Researcher: The target is the copper chaperone PCu(A)C from an uncultured Campylobacter species, possibly just one domain of it: MIKKSMFIFGLLSSFIFANDIRISDAFAFESPTNSKHGAVFLKIENVGDKDINLIKASSNISDNVELHTHSDENGVIRMIKVDKMTIKAKSSLELKPKHEHIMLLNLKRPITKSTKIQLQLAFDNKSIVTVRNIAIKSR

The starting nanobody, numbered sequentially along its chain, is: EVQLVESGGGLVQAGGSLGLSCSASGLTGWFNVMGWYRQAPGKQREFVARIIGSDYTDYADTVKGRFTISRDNAKNTVYLQMNSLKPEDTAVYYCSSLDSDENPYWGQGTLVTVSS

Here is the predicted structure of the unmutated complex.
């Protein structure tokens, strides 16, 4: 007799972190010739039933990655660093040009069509999510 | 092949200190996250500390203020300084890492025994 389900569940639950977070539509622009900075845009979906916060981003092409949002002061839009980005339960947050984004400061090299950007996002529920297949777009 | 090797475990009296280290070898690519877990006799493995990138640290509440994680990126080594040790800190301590594809790697563990 084969004991199908109990063995598999016991083994997997010891070493697997649950992931209620889904990343899609990730892209960055090619760097202008003199630019030292880049940005990554993407969509974060929270399919879980608790709010989560993105608290840290890390990349292989920059040692200084910041979370940025816009603020509107008297009709002037400013980009400001934030400590976190909240994704409400059963909802999504879209990071897009002129809105929230992930800023790559002091790029180790310019972003070109051949660049492979590696990016990991850390959340306050202890999740680490790798952003895969970041498309590189022309400006 | 990625290998994680812990060292520094041993017997120490309550209130004492002990430093653990973990050397990573066979690294191909970007290793952003390194950390420590522990397993006490008869209990499940639990999170202790992690370091993300060069300087972002996160601790379990039970060790916050007593334990310090750090890393030497040039040597691919992560450290755990454990101060003010208590008998409840007795466990096998495991080094851990994630690669850029989220594949987990584990060391074989090092035993820390804290006597009263």
């Amino acid at each position: 007799m084969i004991k199908k389900s109990m063995f598999i569940f016991g083994l997997l639950s010891s070493f697997i972190f649950a992931n209620d977070i889904r990343i899609s539509d990730a892209f960055a622009f090619e760097s202008p010739t003199n630019s030292k900075h880049g940005a990554v845009f993407l969509k974060i979906e929270n399919v879980g039933d608790k709010d989560i916060n993105l608290i840290k981003a890390s990349s292989n092409i920059s040692d200084n990655v910041e979370l940025h949002t816009h603020s509107d002061e008297n009709g002037v839009i400013r980009m400001i660093k934030v400590d976190k980005m909240t994704i409400k339960a059963k909802s999504s947050l879209e990071l897009k040009p002129k809105h929230e984004h992930i800023m790559l400061l002091n790029l180790k090299r310019p972003i070109t069509k051949s660049t492979k950007i590696q990016l990991q996002l850390a959340f306050d529920n202890k999740s680490i999510v790798t952003v895969r297949n970041i498309a590189i777009k022309s400006r | 092949e990625v290998q994680l090797v812990e060292s520094g475990g041993g017997l120490v009296q309550a209130g004492g200190s002990l430093g653990l280290s973990c050397s990573a070898s066979g690294l191909t690519g970007w290793f952003n996250v390194m950390g420590w877990y522990r397993q006490a006799p008869g209990k499940q493995r639990e999170f202790v500390a992690r370091i993300i990138g060069s300087d972002y640290t996160d601790y379990a509440d039970t060790v916050k203020g007593r334990f310090t994680i750090s890393r030497d990126n040039a040597k691919n080594t992560v450290y755990l300084q454990m101060n003010s040790l208590k008998p409840e800190d007795t466990a096998v301590y495991y080094c851990s890492s994630l690669d850029s594809d989220e594949n987990p790697y584990w060391g074989q563990g090092t035993l820390v025994t804290v006597s009263s």

Modeller: The structures and binding effects here all come from computation, not measurement.

Researcher: In the binder's CDR1, Asn32 hydrogen-bonds to the target's Gln120. What does p.Asn32Ala do?

Modeller: It brings a large predicted loss, with no reliable binding pose. Alanine's methyl group cannot hydrogen-bond, so the link to Gln120 probably helps hold the binder in place.

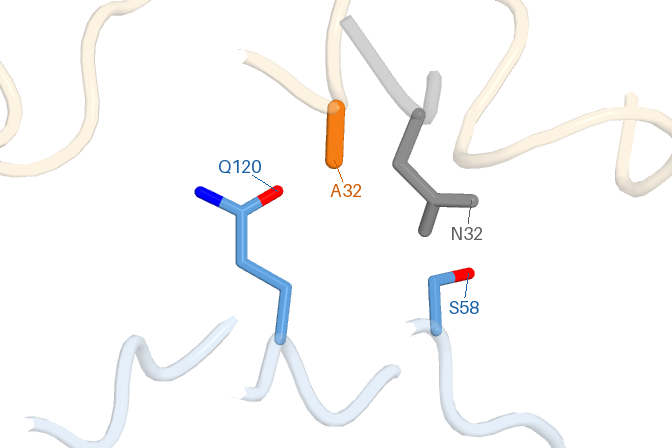
The p.Asn32Ala swap beside Ser58 and Gln120, with the old side chain in gray, the new in orange and target residues in blue. These views use one predicted model apiece and draw its polar contacts as dashes; the description keeps to bonds found in a majority of the models.

Researcher: Its neighbour Val33 rests against the target's Ile128. How about p.Val33Pro?

Modeller: The predicted loss is large, and the binder's placement becomes uncertain. Proline restricts the backbone and removes its amide hydrogen, which may distort this end of CDR1.

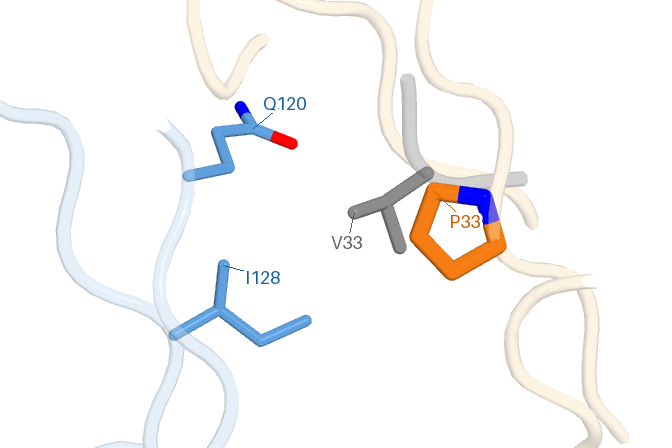
The p.Val33Pro swap with target Gln120 and Ile128.

Researcher: In CDR3, Glu102 lies against the target's Val129 and Thr130, hydrogen-bonding to the threonine's side chain and backbone. What happens with p.Glu102Gly?

Modeller: That gives a predicted gain and becomes the baseline. Glycine only grazes Thr130 and Arg132, and the binder shifts. Its Arg50 gains a hydrogen bond to the backbone of target Phe123, and its Ile52 meets target Lys56, while its Asp101 loses a salt bridge to Arg132. Dropping the side chain may let the whole binder settle better.

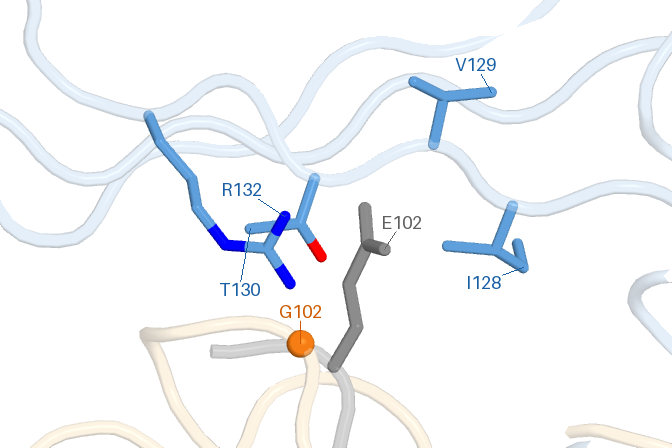
The p.Glu102Gly swap with target Ile128, Val129, Thr130 and Arg132.

Researcher: Binder Asp101 now hydrogen-bonds through its backbone to target Arg132, next to the lightly touching Gly102. And p.Asp101Phe+p.Gly102Ser?

Modeller: Together they cause a large predicted loss. Phe101 leans on Arg132 and Ser102 hydrogen-bonds to Thr130, but the binder moves and its Arg50 leaves target Ile128. The new contacts may cost a better overall fit, though either swap could be responsible.

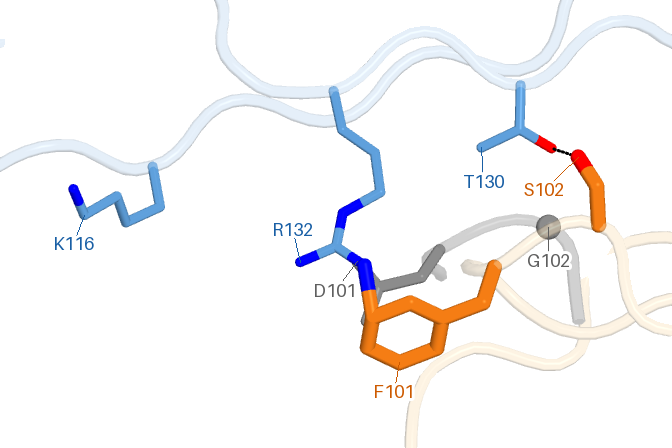
The p.Asp101Phe+p.Gly102Ser swaps with target Lys116, Thr130 and Arg132.

Researcher: In the baseline, binder Asn32 hydrogen-bonds to both Ser58 and Gln120 of the target. What about p.Asn32Pro?

Modeller: A large predicted loss follows, without a dependable pose. Like alanine, proline has no polar side chain, which suggests that asparagine's amide is what suits these two strand residues.

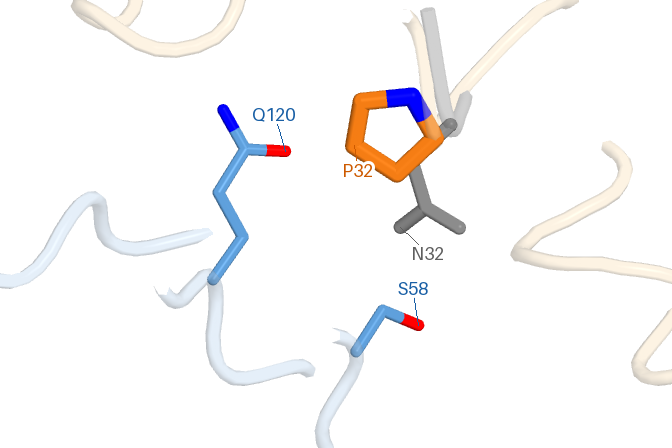
The p.Asn32Pro swap with target Ser58 and Gln120.

Researcher: Tyr56 in CDR2 lies against target Lys56, while Pro104 in CDR3 has no lasting target contact. How does p.Tyr56Glu+p.Pro104Trp fare?

Modeller: It shows a large predicted loss, and no clear arrangement emerges. Glutamate could pair with lysine but lacks a ring to cover its hydrocarbon stem, and replacing proline could reshape CDR3. The two effects cannot be separated.

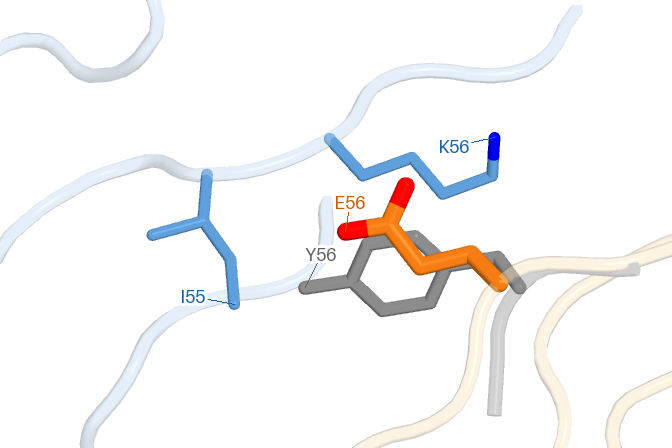
The p.Tyr56Glu swap with target Ile55 and Lys56.

Researcher: Ile52 in CDR2 also touches the target's Lys56. What comes of p.Ile52Ser?

Modeller: The result is a large predicted loss, with no trustworthy pose. Small, polar serine probably leaves a gap where isoleucine supplies nonpolar surface.

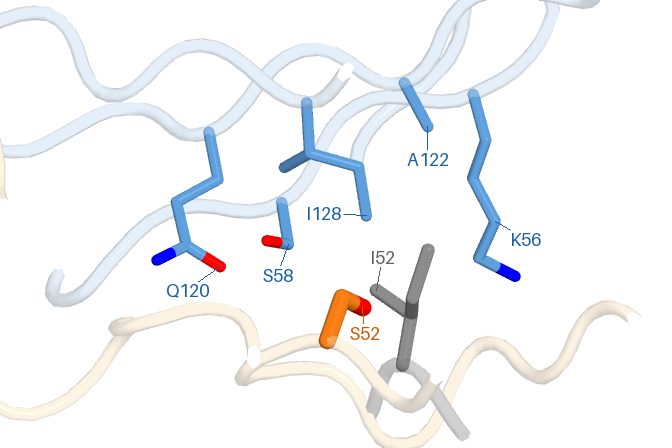
The p.Ile52Ser swap with target Lys56, Ser58, Gln120, Ala122 and Iso­leucine 128.

Researcher: Take p.Ile52Gly+p.Asp101Tyr, changing the binder residues that touch target Lys56 and bond through the backbone to target Arg132.

Modeller: This mutant suffers a large predicted loss and cannot be placed with confidence. Given the serine result, emptying position 52 could be enough, so tyrosine's own effect stays unknown.

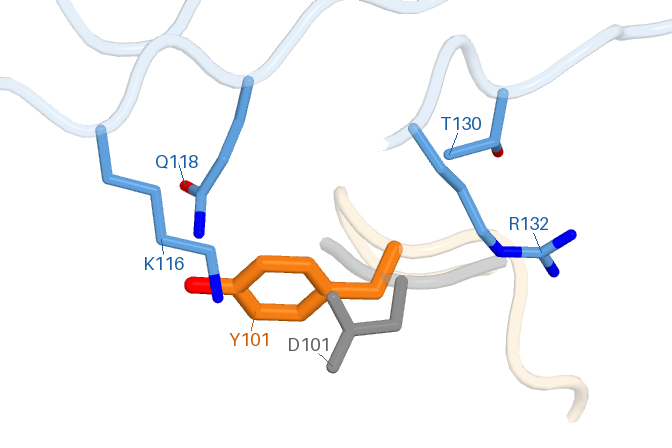
The p.Asp101Tyr swap, laid onto the baseline's pose, with target Lys116, Gln118, Thr130 and Arg132.

Researcher: Leu98 in CDR3 sits against the target's Ile128. What does p.Leu98Gln change?

Modeller: It produces a large predicted loss. Glutamine still reaches Ile128, but the pose moves and binder Arg50 loses contact with that residue. A polar amide is probably a poor partner for this hydrophobic side chain.

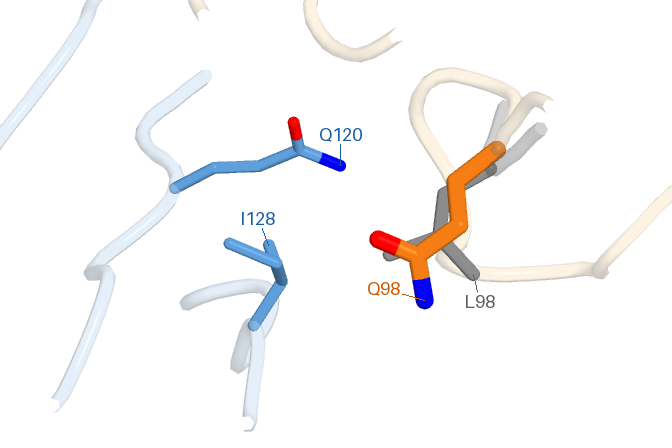
The p.Leu98Gln swap with target Gln120 and Ile128.

Researcher: Binder Gly102 just brushes the target's Thr130 and Arg132. What is expected from p.Gly102Asp?

Modeller: A large predicted loss. Aspartate hydrogen-bonds to Thr130 and forms a salt bridge with Arg132, and binder Asp55 gains one with target Lys56. But the binder shifts, parting its Arg50 from the Phe123 backbone, its Ile52 from Lys56 and its Leu98 from Ile128. Attractive charge pairs here seem to come at the expense of more valuable packing.

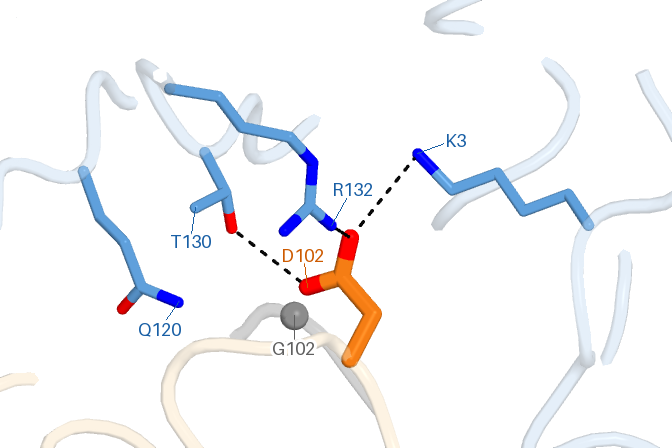
The p.Gly102Asp swap with target Lys3, Gln120, Thr130 and Arg132.

Researcher: Arg50 in CDR2 hydrogen-bonds to the target backbone at Phe123 and Lys126, and lies along Lys126 and Ile128. And p.Arg50Glu?

Modeller: The charge reversal leads to a large predicted loss and an unresolved pose. Glutamate cannot donate hydrogen bonds to backbone carbonyls, and it probably covers Ile128 less well.

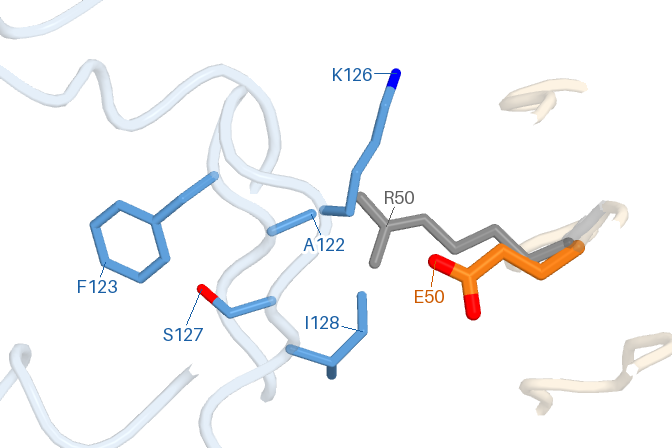
The p.Arg50Glu swap, laid onto the baseline's pose, with target Ala122, Phe123, Lys126, Ser127 and Ile128.

Researcher: Ser100 in CDR3 touches target Gln118 and hydrogen-bonds to it. How does p.Ser100Lys compare?

Modeller: It earns a predicted gain and is carried forward. Lysine keeps the contact with Gln118 but not the hydrogen bond. Its longer chain might fit better against this loop residue, though the contacts don't really explain the improvement.

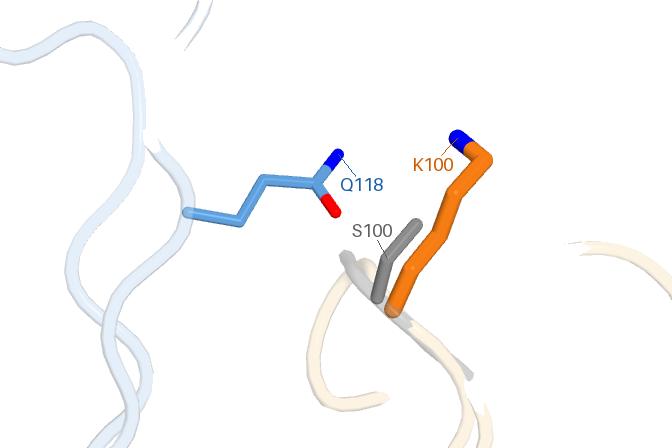
The p.Ser100Lys swap with target Gln118.

Researcher: Binder Arg50 now touches target Lys126 and bonds to the backbone of Phe123, Lys126 and Ser127, while binder Ile52 meets Lys56. What about p.Arg50Tyr+p.Ile52Met?

Modeller: The pair yields a predicted gain, and both swaps join the baseline. Tyr50 gives up those hydrogen bonds and rests on Ile128. Met52 keeps Lys56 and also reaches the target's Ser58 and Ala122. An aromatic ring and a flexible nonpolar chain plausibly cover these strands better, but neither can take the credit alone.

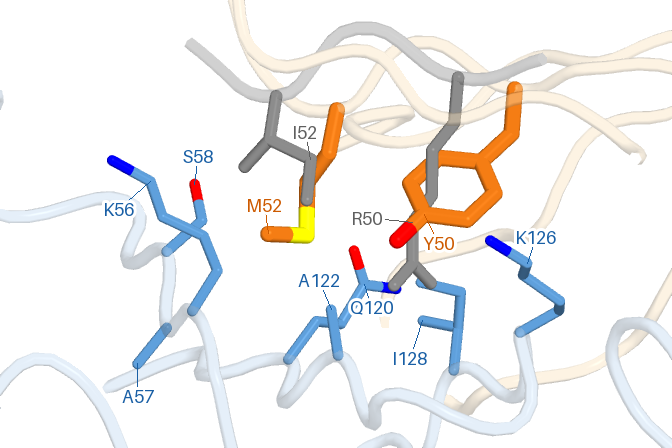
The p.Arg50Tyr+p.Ile52Met swaps with target Lys56, Ala57, Ser58, Gln120, Ala122, Lys126 and Ile128.

Researcher: Tyr59 in CDR2 makes a backbone hydrogen bond to target Lys126. Does p.Tyr59Arg matter?

Modeller: Predicted binding is essentially unchanged, so the baseline keeps tyrosine. Arginine makes the same bond, and a contact through the backbone probably depends little on the side chain.

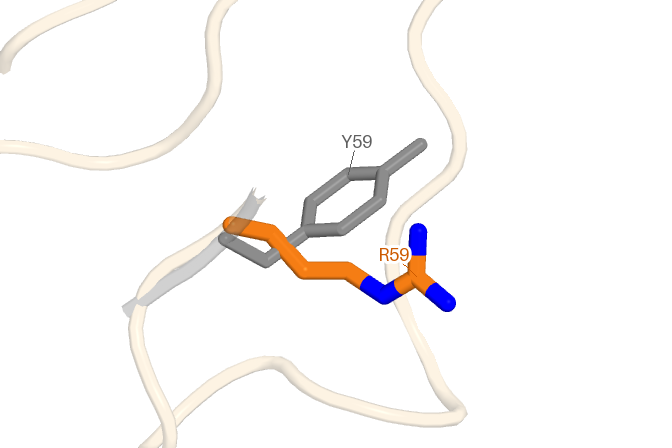
The p.Tyr59Arg swap, with no target residue close enough to be drawn.

Researcher: Binder Met52 touches the target's Lys56, Ser58 and Ala122, whereas Ser97 in CDR3 has no consistent contact. How about p.Met52Tyr+p.Ser97Trp?

Modeller: Here the predicted loss is large, and the binding pose is left in doubt. Tyrosine may be too rigid for methionine's space, or tryptophan may crowd the base of CDR3.

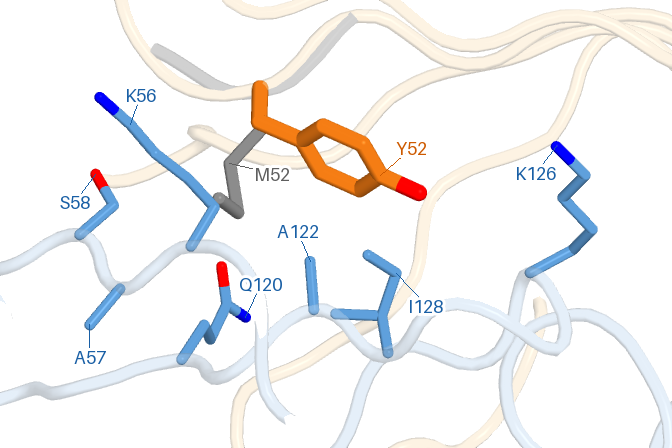
The p.Met52Tyr swap, laid onto the baseline's pose, with target Lys56, Ala57, Ser58, Gln120, Ala122, Lys126 and Ile128.

Researcher: Asp58 in CDR2 sits against target Lys126 and forms a salt bridge with it. What follows from p.Asp58Ala?

Modeller: The prediction stays about level, and aspartate is retained. Alanine hardly reaches Lys126. As the binder shifts, its Tyr50 picks up Lys126 and its Tyr56 picks up Ile55, while framework Tyr37 leaves target Ile16. The salt bridge appears dispensable, perhaps because the new packing compensates.

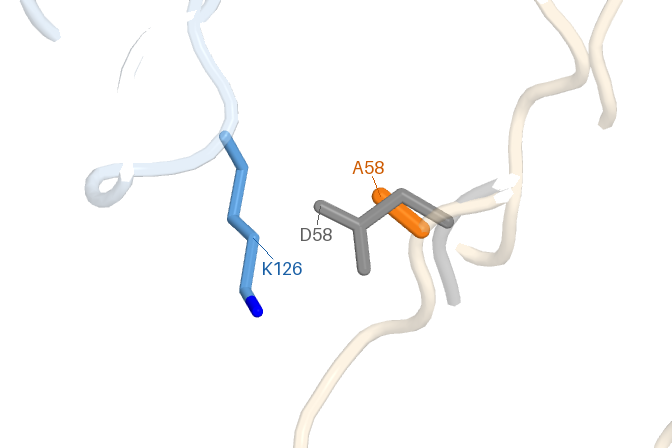
The p.Asp58Ala swap with target Lys126.

Researcher: Binder Lys100 contacts target Gln118, and Gly102 skims Thr130 and Arg132. What does p.Lys100Ser+p.Gly102Glu do?

Modeller: Restoring these starting residues causes a large predicted loss. Ser100 only brushes Gln118 and Thr130. Glu102 lies against Val129 and Thr130, bonds to the Thr130 backbone and forms a salt bridge with Arg132. Yet the binder moves, losing the Tyr37 contact with target Ile16 and the Asp99 backbone bond to target Gln120. As with aspartate, an acid at 102 may pull the binder out of position, although the serine could contribute too.

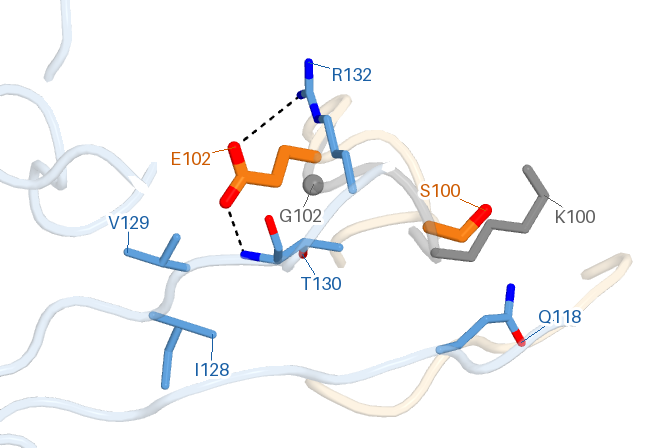
The p.Lys100Ser+p.Gly102Glu swaps with target Gln118, Ile128, Val129, Thr130 and Arg132.

Researcher: Trp30 in CDR1 spreads over the target's Ser58, Ser59, Asn60, Gln118, Leu119 and Gln120, and binder Asp58 pairs with Lys126. And p.Trp30Tyr+p.Asp58Thr?

Modeller: That mutant takes a large predicted loss. Tyr30 makes only glancing contact with Ser58, and Thr58 touches Lys126 without a salt bridge. In the shifted pose, binder Asp61 pairs with Lys126 and Tyr37 leaves target Ile16. Since alanine is tolerated at 58, losing tryptophan's broad ring system is the likelier cause, though that swap is not isolated.

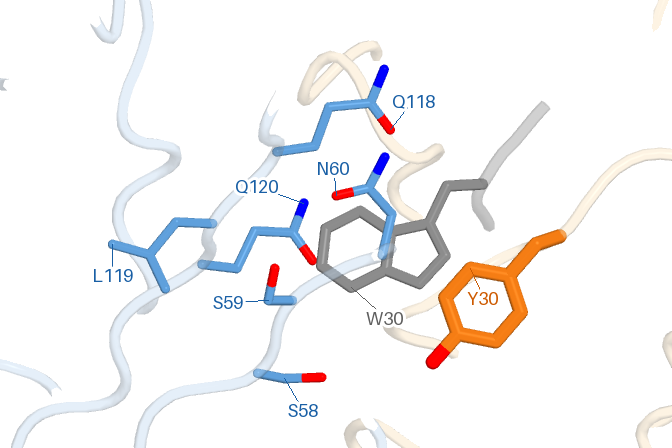
The p.Trp30Tyr swap with target Ser58, Ser59, Asn60, Gln118, Leu119 and Gln120.

Researcher: Which design comes out best overall?

Modeller: The one carrying p.Arg50Tyr+p.Ile52Met+p.Ser100Lys+p.Glu102Gly, with a large predicted gain over the start and a confidently modelled interface. Its sequence is: EVQLVESGGGLVQAGGSLGLSCSASGLTGWFNVMGWYRQAPGKQREFVAYIMGSDYTDYADTVKGRFTISRDNAKNTVYLQMNSLKPEDTAVYYCSSLDKDGNPYWGQGTLVTVSS

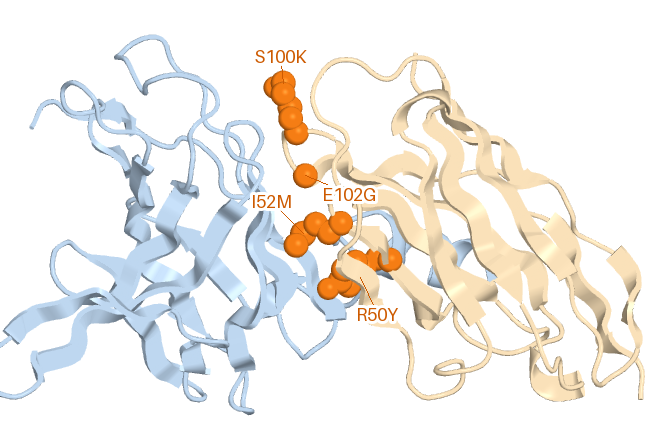
The whole final complex, with the target in pale blue, the binder in pale orange and side chains that differ from the start as orange spheres.

Researcher: So what does this target want from a binder?

Modeller: The predictions favor close, largely nonpolar coverage of its strands. Target Ile128 is met by the binder's Val33, Leu98 and Tyr50. Position 52 suits a nonpolar chain such as methionine, spanning target Lys56, Ser58 and Ala122, with binder Tyr56 also against Lys56. In CDR1, the predictions favor Asn32 for hydrogen bonds to Ser58 and Gln120, and probably tryptophan at 30 for its broad reach. In CDR3, they favor lysine over serine at 100, beside target Gln118, and glycine at 102, while the backbones of Asp99 and Asp101 bond to Gln120 and Arg132. Binder positions 58 and 59, near target Lys126, look more forgiving.

The changes to avoid are proline at 32 or 33, a small residue at 52, glutamine at 98, and an acid at 50 or 102. Against this target, an extra salt bridge or hydrogen bond is not predicted to pay when it displaces the packing elsewhere.